Researcher: The target is a cupin domain-containing protein from Selenomonadaceae.

Target sequence: MIVNNETTSGNETLENIMATSLFPVGGKNVNYAQYFDGTSYLNMLSMDQVIIGNVTFEPGCRNHWHIHHADKGGGQMLLVTAGRGYYQEWGKAPQELKPGDVVHIPANVKHWHGAAPNSAFQHLAIEVSGENTSNEWCEAVDAAEYNKLK

Starting minibinder: SIFEIFSPDLMQDVMQFPFFALDNMDDEEILKEIKKIMKRHGFDGDDADEKAEILLEYVKKVMKKRRQ

Predicted complex (target, then binder):
Amino acid sequence: MIVNNETTSGNETLENIMATSLFPVGGKNVNYAQYFDGTSYLNMLSMDQVIIGNVTFEPGCRNHWHIHHADKGGGQMLLVTAGRGYYQEWGKAPQELKPGDVVHIPANVKHWHGAAPNSAFQHLAIEVSGENTSNEWCEAVDAAEYNKLK
Amino acid sequence: SIFEIFSPDLMQDVMQFPFFALDNMDDEEILKEIKKIMKRHGFDGDDADEKAEILLEYVKKVMKKRRQ
């Protein structure tokens, strides 16, 4: 079997990520598709005490701008396991993500993340506990600005 | 146990609510989404409403823990 070897920028195919995933990929995220552009997959790994999901994005797939609200604590951690993606806080430049990266998404900060335009992307997501936590989903990421990413 | 009543695939979809929780979803809105999930997994028989209430209480309990 030939593993994906897109030699520039660390691009990876969805097929290869699916074949080599350390954690179950789960099914297509149809229930919350309205908050994404493109197709993602989600498998909840833990729902007791610490909420952990395995999230997989097809190339070009990203969530909408959103906020993890909390009075104290809160937010989310991403542990990147495969492919290439981006994370962006509102008003800041996008940050490229690659396997091994850890992102500390603070509570109360408008942000998005997802796959690069030409690479699939996979990460673990860990919900950080807090007081009065909730999620607010905002607008889609502007397609023209997104498509300028490598 | 709730996991004995419902299939693993259905529970995976239902468990996603706390992960994506929305500030202003009331019980009726959550229940509507739960019923969509249930129908997709074939839980649309005569006891569908009763089963949907069971899942609603689970989601509400997990969301309450998250908000602590």

Modeller: All structures and binding effects here are computed, and only experiments could confirm them.

Researcher: The first step makes the replacements A21L and R67T in the binder. What happens?

Modeller: The pair is computed to be unfavorable, so the starting design remains the template. A21 forms a backbone hydrogen bond with target N135, while R67 forms one with target N132 and rests against T133. The variant has no reliable placement on the target, and neither replacement can be singled out.

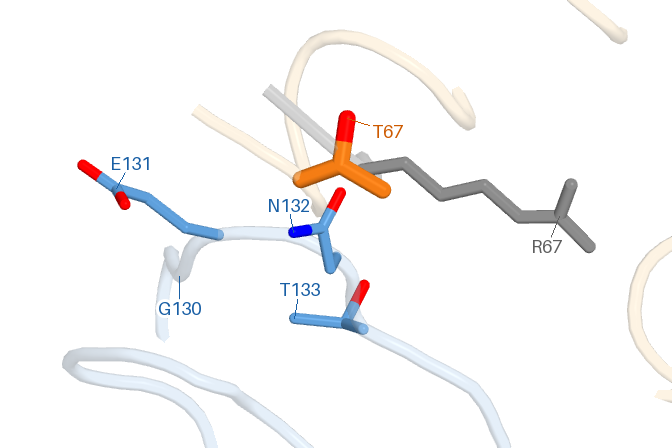
R67T near target G130, E131, N132 and T133, with the old side chain gray, the new one orange and target residues blue. Only one of the repeated predictions is pictured each time, with dashes for its possible hydrogen bonds; the text goes by what most predictions agree on, which may be fewer bonds.

Researcher: What about P18I with K65R?

Modeller: Together they are expected to enhance affinity, and this becomes the template. In helix 1, P18 only grazes target M47, whereas isoleucine nestles against it. In helix 3, K65 has no lasting partner, but arginine forms a salt bridge with target D48. Either gain could outweigh the losses elsewhere, which include backbone hydrogen bonds to target N135 and W137.

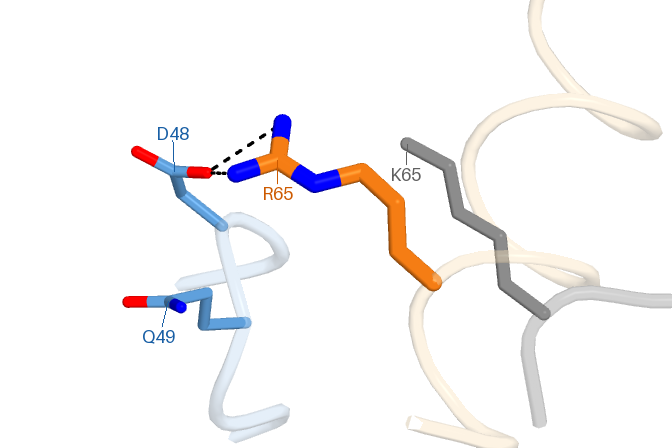
K65R with target D48 and Q49.

Researcher: And Q12F?

Modeller: It is expected to reduce affinity sharply. Q12, in helix 1, lies against target M44 and hydrogen-bonds to its backbone. A phenyl ring cannot make that bond and is bulkier, which may explain why no dependable binding arrangement emerges. Q12 stays.

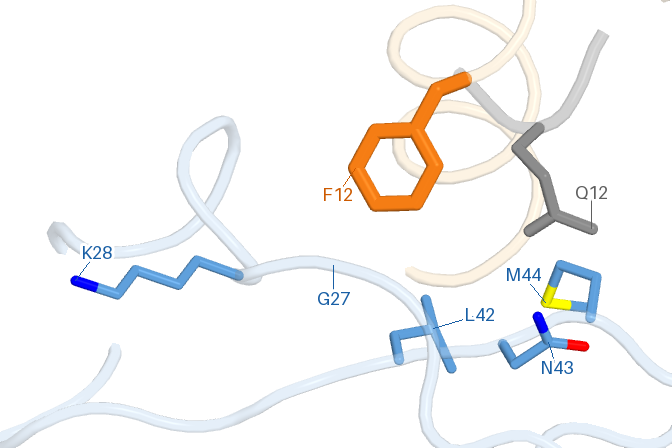
Q12F with target G27, K28, L42, N43 and M44.

Researcher: How do F17T and R40P fare together?

Modeller: They are computed to be unfavorable and are dropped. Threonine turns a faint contact with target Y32 into a hydrogen bond, while position 40 loses its slight touch on target N31. Those contacts don't explain the decline. Proline might disturb helix 2, where it sits, but its effect is not isolated.

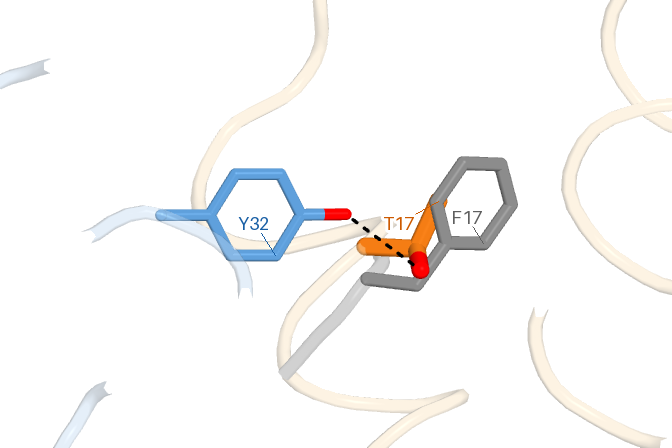
F17T with target Y32.

Researcher: What does F20I do?

Modeller: This replacement is computed to be favorable and enters the template. F20, in helix 1, sits among target Y32, F36, L42 and W137. Isoleucine trades F36 for Y35, keeps the others, and makes backbone hydrogen bonds to target N135 and W137. A smaller hydrophobic side chain probably still suits this aromatic patch while letting the backbones approach. Elsewhere, binder M15 gains target I51, and F3 and Q12 meet target M47 as I18 leaves it.

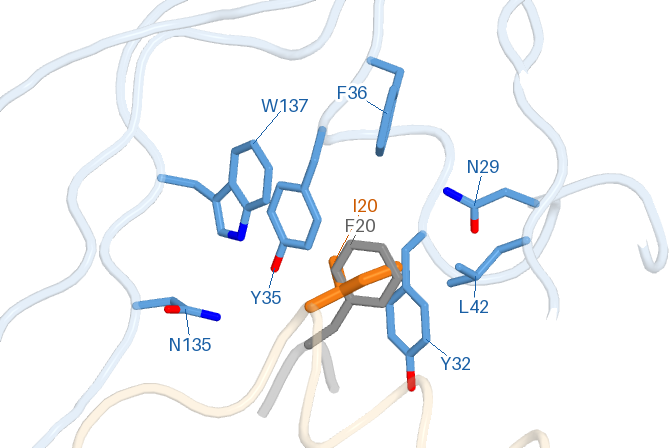
F20I with target Y32, Y35, F36, L42, N135 and W137.

Researcher: Suppose we combine F19Q and R67N.

Modeller: A large reduction in affinity is expected, and the template stands. F19, in helix 1, fits against target L42, M44, I51, A125 and E127, with a backbone hydrogen bond to N135. R67 bonds to target G130 through its backbone. The variant cannot be placed with confidence. A polar amide in F19's mostly hydrophobic surroundings is a plausible cause, though R67N may contribute.

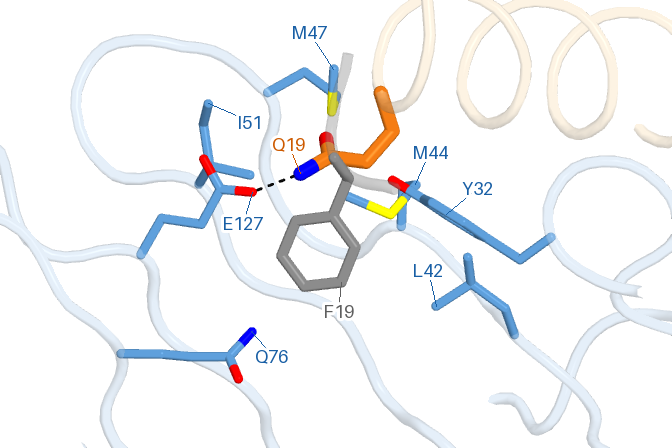
F19Q with target Y32, L42, M44, M47, I51, Q76 and E127.

Researcher: What about L22Y, in the loop after helix 1?

Modeller: Expected affinity is essentially unchanged, so the template keeps leucine. L22 makes a backbone hydrogen bond with target N135, which tyrosine only brushes. Binder D13 gains a hydrogen bond to target N31, and other contacts shuffle around target M47 and I51. The side chain here seems to contribute little.

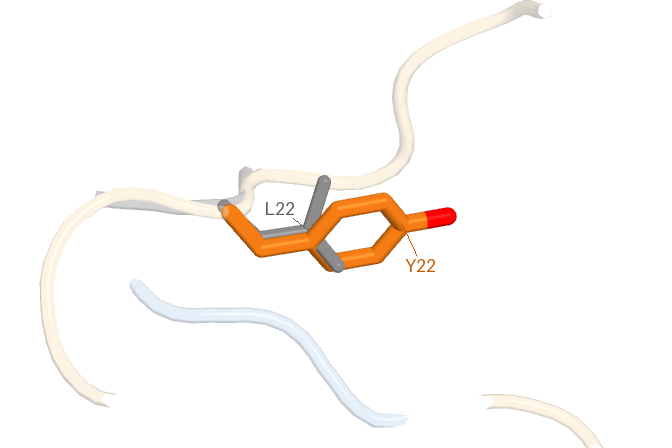
L22Y, with no target residue close enough to be drawn.

Researcher: And M15Y with R66L?

Modeller: That combination is computed to be unfavorable and is set aside. M15, in helix 1, touches target M44, M47 and I51, and tyrosine keeps only the methionines. In helix 3, L66 meets I51 but lacks R66's backbone hydrogen bond with target G130. Flexible methionine may fit this surface better than a rigid ring, although either replacement could be responsible.

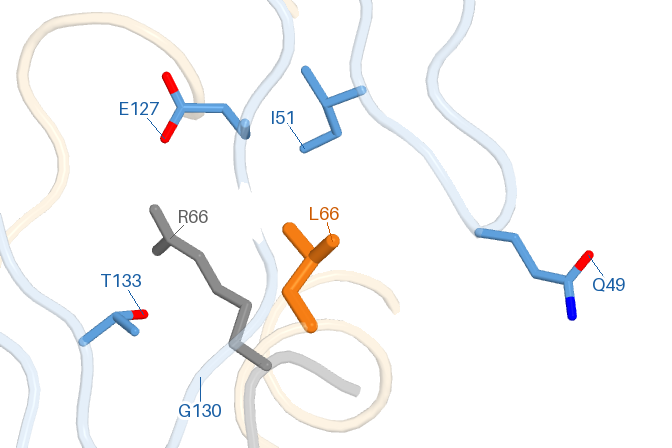
R66L with target Q49, I51, E127, G130 and T133.

Researcher: How does I20K with R67K come out?

Modeller: It is computed to be strongly unfavorable, leaving the template as it is. No trustworthy complex is predicted to replace I20's hydrophobic contacts and backbone bonds, or R67's bond with target G130. Placing a charge among target Y32, Y35, L42 and W137 looks costlier than exchanging one basic residue for another, but this step cannot separate them.

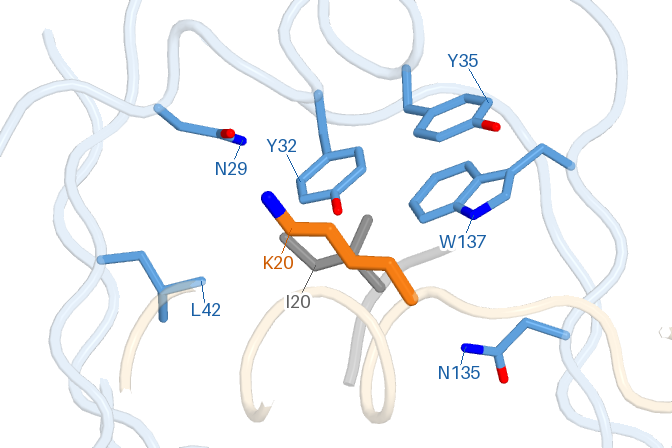
I20K, with the variant laid onto the earlier design's pose, near target Y32, Y35, L42, N135 and W137.

Researcher: What is the effect of Q12W?

Modeller: Affinity is expected to be greatly reduced, so glutamine stays. Q12 now touches target M44 and M47 and still bonds to the M44 backbone. Tryptophan, like phenylalanine, leaves the binder's position uncertain. Both results suggest a site suited to a slender, hydrogen-bonding side chain.

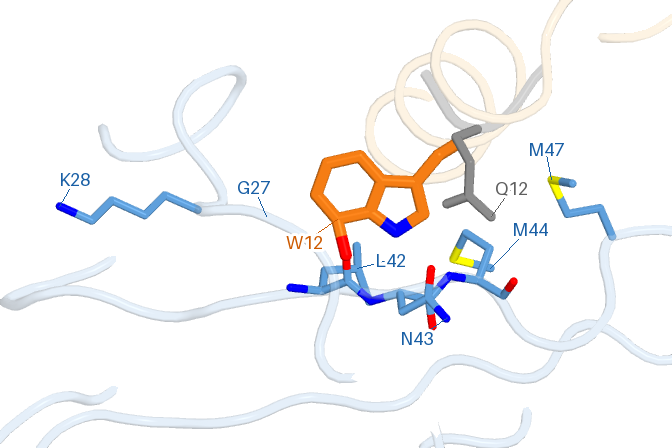
Q12W with target G27, K28, L42, N43, M44 and M47.

Researcher: What if R65M and R66Y come together?

Modeller: They are computed to be highly unfavorable and are not kept. R65's salt bridge with target D48 and R66's backbone bond with G130 disappear, and the binder sits differently. M65 occupies the patch around target L42, M44, I51, A125 and E127 that F19 held, while Y66 meets target Y32 and L42 and bonds to N29 through its backbone. These contacts belong to another arrangement, so they are not additions to the existing interface.

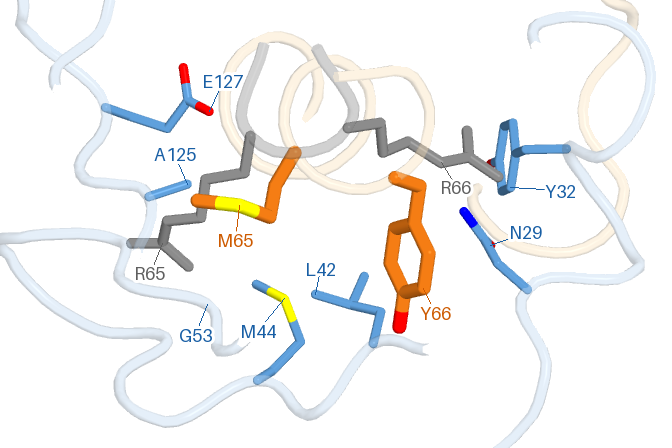
R65M and R66Y, with the old binder laid onto the new pose, near target N29, Y32, L42, M44, A125 and E127.

Researcher: And M15Y paired with Q16G?

Modeller: The pair is expected to reduce affinity, and the template holds. Tyrosine again misses target I51. Q16, in helix 1, rests on target L42 and M44 and hydrogen-bonds to the L42 backbone, whereas glycine only skims them and Y32. Glycine also tends to destabilize helices, so both replacements offer plausible explanations.

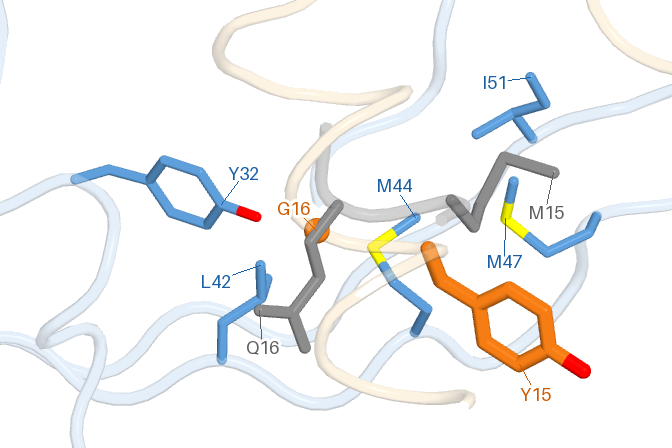
M15Y and Q16G with target Y32, L42, M44, M47 and I51.

Researcher: What comes of M11L with R66L?

Modeller: This step is computed to be very unfavorable and is discarded. In helix 1, position 11 only grazes target M47 with either residue. L66 keeps the backbone bond with target G130 and adds contact with I51, while binder F3 loses target M47. Such small changes don't account for so large a decline.

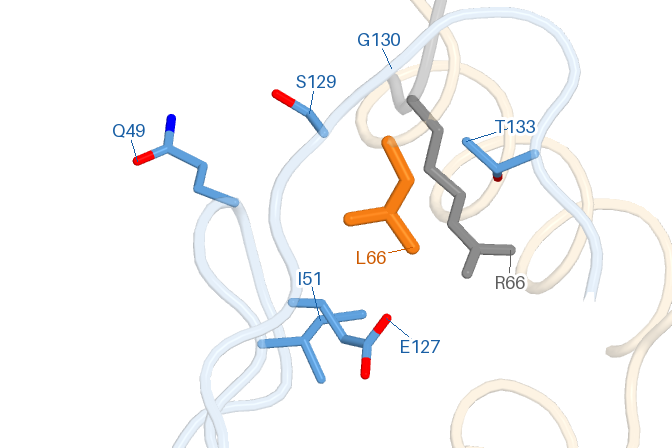
R66L with target Q49, I51, E127, S129, G130 and T133.

Researcher: How about F19I?

Modeller: It is expected to reduce affinity severely, so F19 stays. The ring spans target L42, M44, I51, A125 and E127, but with isoleucine no convincing placement is found. Since this replacement comes alone, hydrophobicity appears insufficient here. The site probably needs the reach and flat shape of the ring, which would also fit the F19Q result.

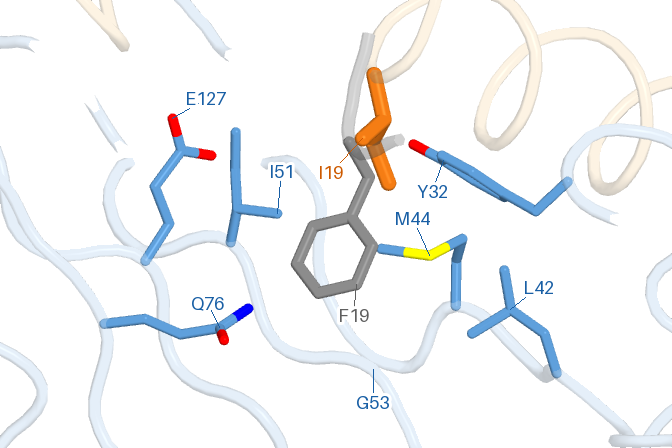
F19I with target Y32, L42, M44, I51, G53, Q76 and E127.

Researcher: What do L22G, M63R and Q68E do together?

Modeller: The trio is computed to be favorable and gives a new template. G22 loses the backbone bond with target N135. Position 63, in helix 3, has no steady target partner before or after. Terminal E68 gives up a backbone bond with target G130 and lightly touches Q49. These changes don't explain the gain, though it may be indirect: binder Q12 adds target N43, D13 bonds to N31 and I18 regains M47, while some other contacts fade.

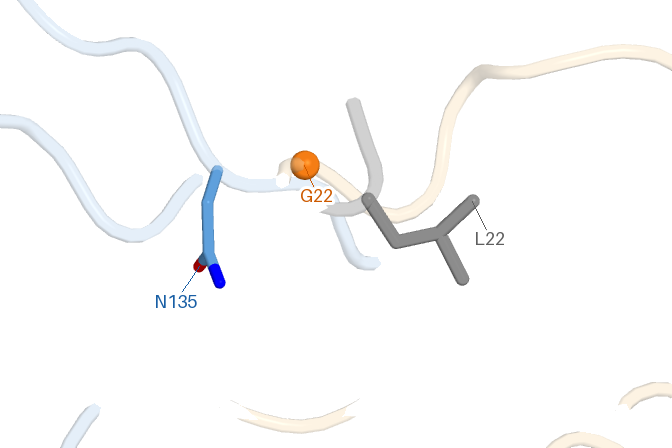
L22G with target N135.

Researcher: And R65H, R66Q and E68Q?

Modeller: Their combined effect is computed to be about neutral, so the template is retained. H65 loses the salt bridge with target D48 and contact with Q49. R66 in this template bridges to target E127 and hydrogen-bonds to T133; glutamine loses both, keeps I51 and adds a backbone bond with G130. Q68 bonds to target S129, and binder G22 and R67 gain bonds to target N135 and T133. The new hydrogen bonds may compensate for the lost salt bridges.

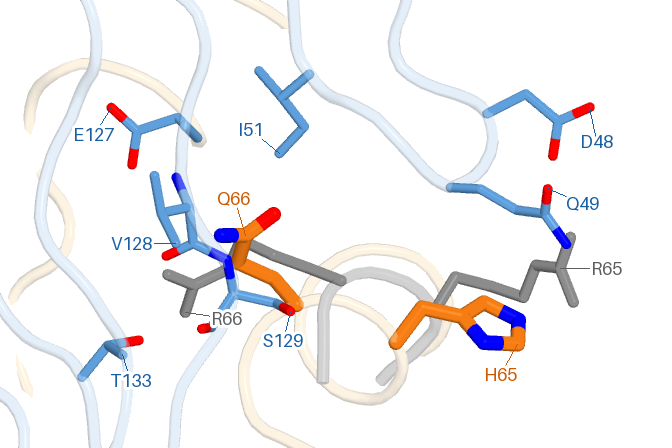
R66Q and R65H with target D48, Q49, I51, E127, S129 and T133.

Researcher: What about Q16G with R66L?

Modeller: Affinity is expected to be much reduced, and neither is carried forward. G16 again loses the bond to the target L42 backbone and most of its contact with L42 and M44. L66 keeps target I51 but cannot make arginine's polar links to E127 and T133. Binder M15, I18 and V62 also lose contacts with target M44 or M47. Both replacements have accompanied earlier declines, but neither appears alone.

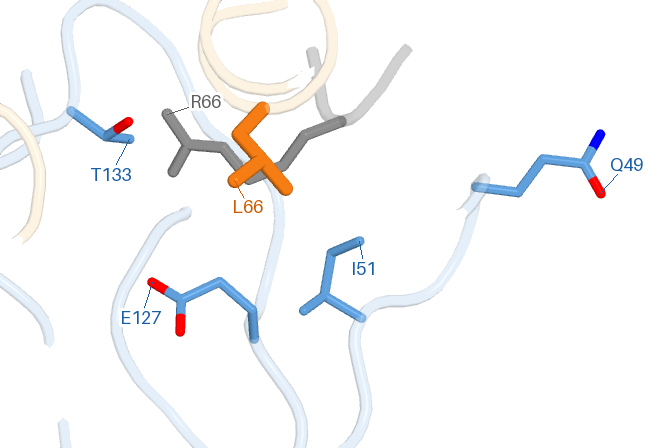
R66L with target Q49, I51, E127 and T133.

Researcher: How does A21M with R67K turn out?

Modeller: It is expected to enhance affinity and becomes the template. A21, at the end of helix 1, has only a faint contact with target N135, whereas methionine reaches target Y32 and Y35. Position 67 just brushes target G130 either way. Binder I20 regains target W137, while F19 loses I51. Methionine against aromatic rings is the likelier source of the gain, though it is not isolated. Lysine's acceptance here also points to I20K as the earlier problem.

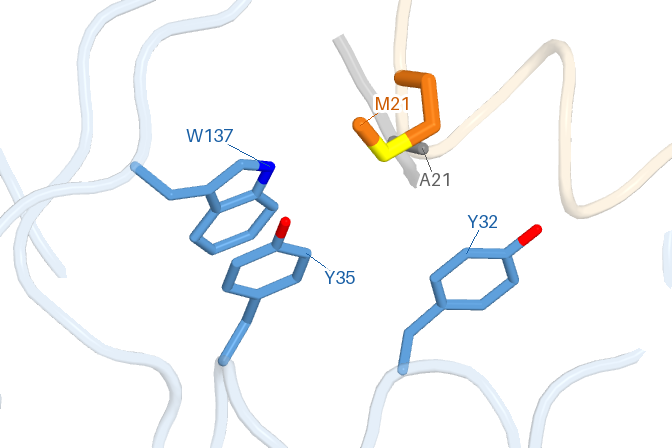
A21M with target Y32, Y35 and W137.

Researcher: Which design is best overall?

Modeller: This latest template, carrying P18I, F20I, A21M, L22G, M63R, K65R, R67K and Q68E. Its interface is confidently predicted, and its expected affinity is far better than the starting design's.

Final sequence: SIFEIFSPDLMQDVMQFIFIMGDNMDDEEILKEIKKIMKRHGFDGDDADEKAEILLEYVKKVRKRRKE

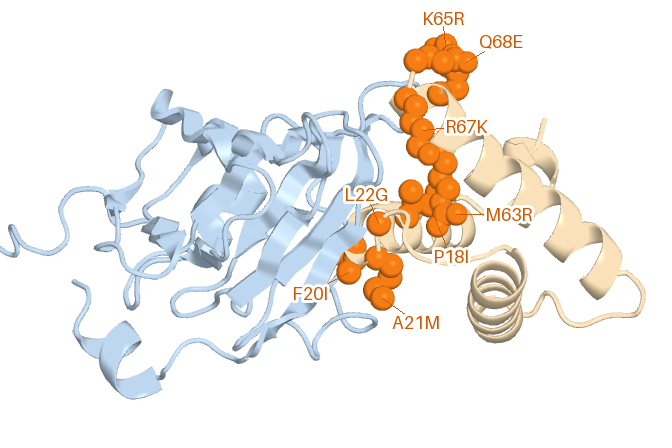
The final complex, with the target pale blue, the binder pale orange and side chains that differ from the start as orange spheres.

Researcher: So what does this target want from a binder?

Modeller: The predictions favor an interface carried mainly by helix 1. Binder position 19 wants phenylalanine against target L42, M44, A125 and E127. Position 20 does better with compact isoleucine among target Y32, Y35, L42 and W137, its backbone bonding to N135 and W137. Glutamines at 12 and 16 bond to the target backbone at M44 and L42. Hydrophobic M15 and I18 cover target M47, and M21 reaches the tyrosines, although their individual contributions are not isolated.

Helix 3 supports this with V62 against target M47, R65 paired with D48 and R66 beside I51, though a variant with other polar residues at 65 and 66 fares about equally. Position 22 tolerates varied side chains.

The predictions most clearly discourage aromatic rings at 12 and isoleucine at 19. From combined replacements, they also argue against glutamine at 19, lysine at 20, tyrosine at 15, glycine at 16 and leucine or tyrosine at 66.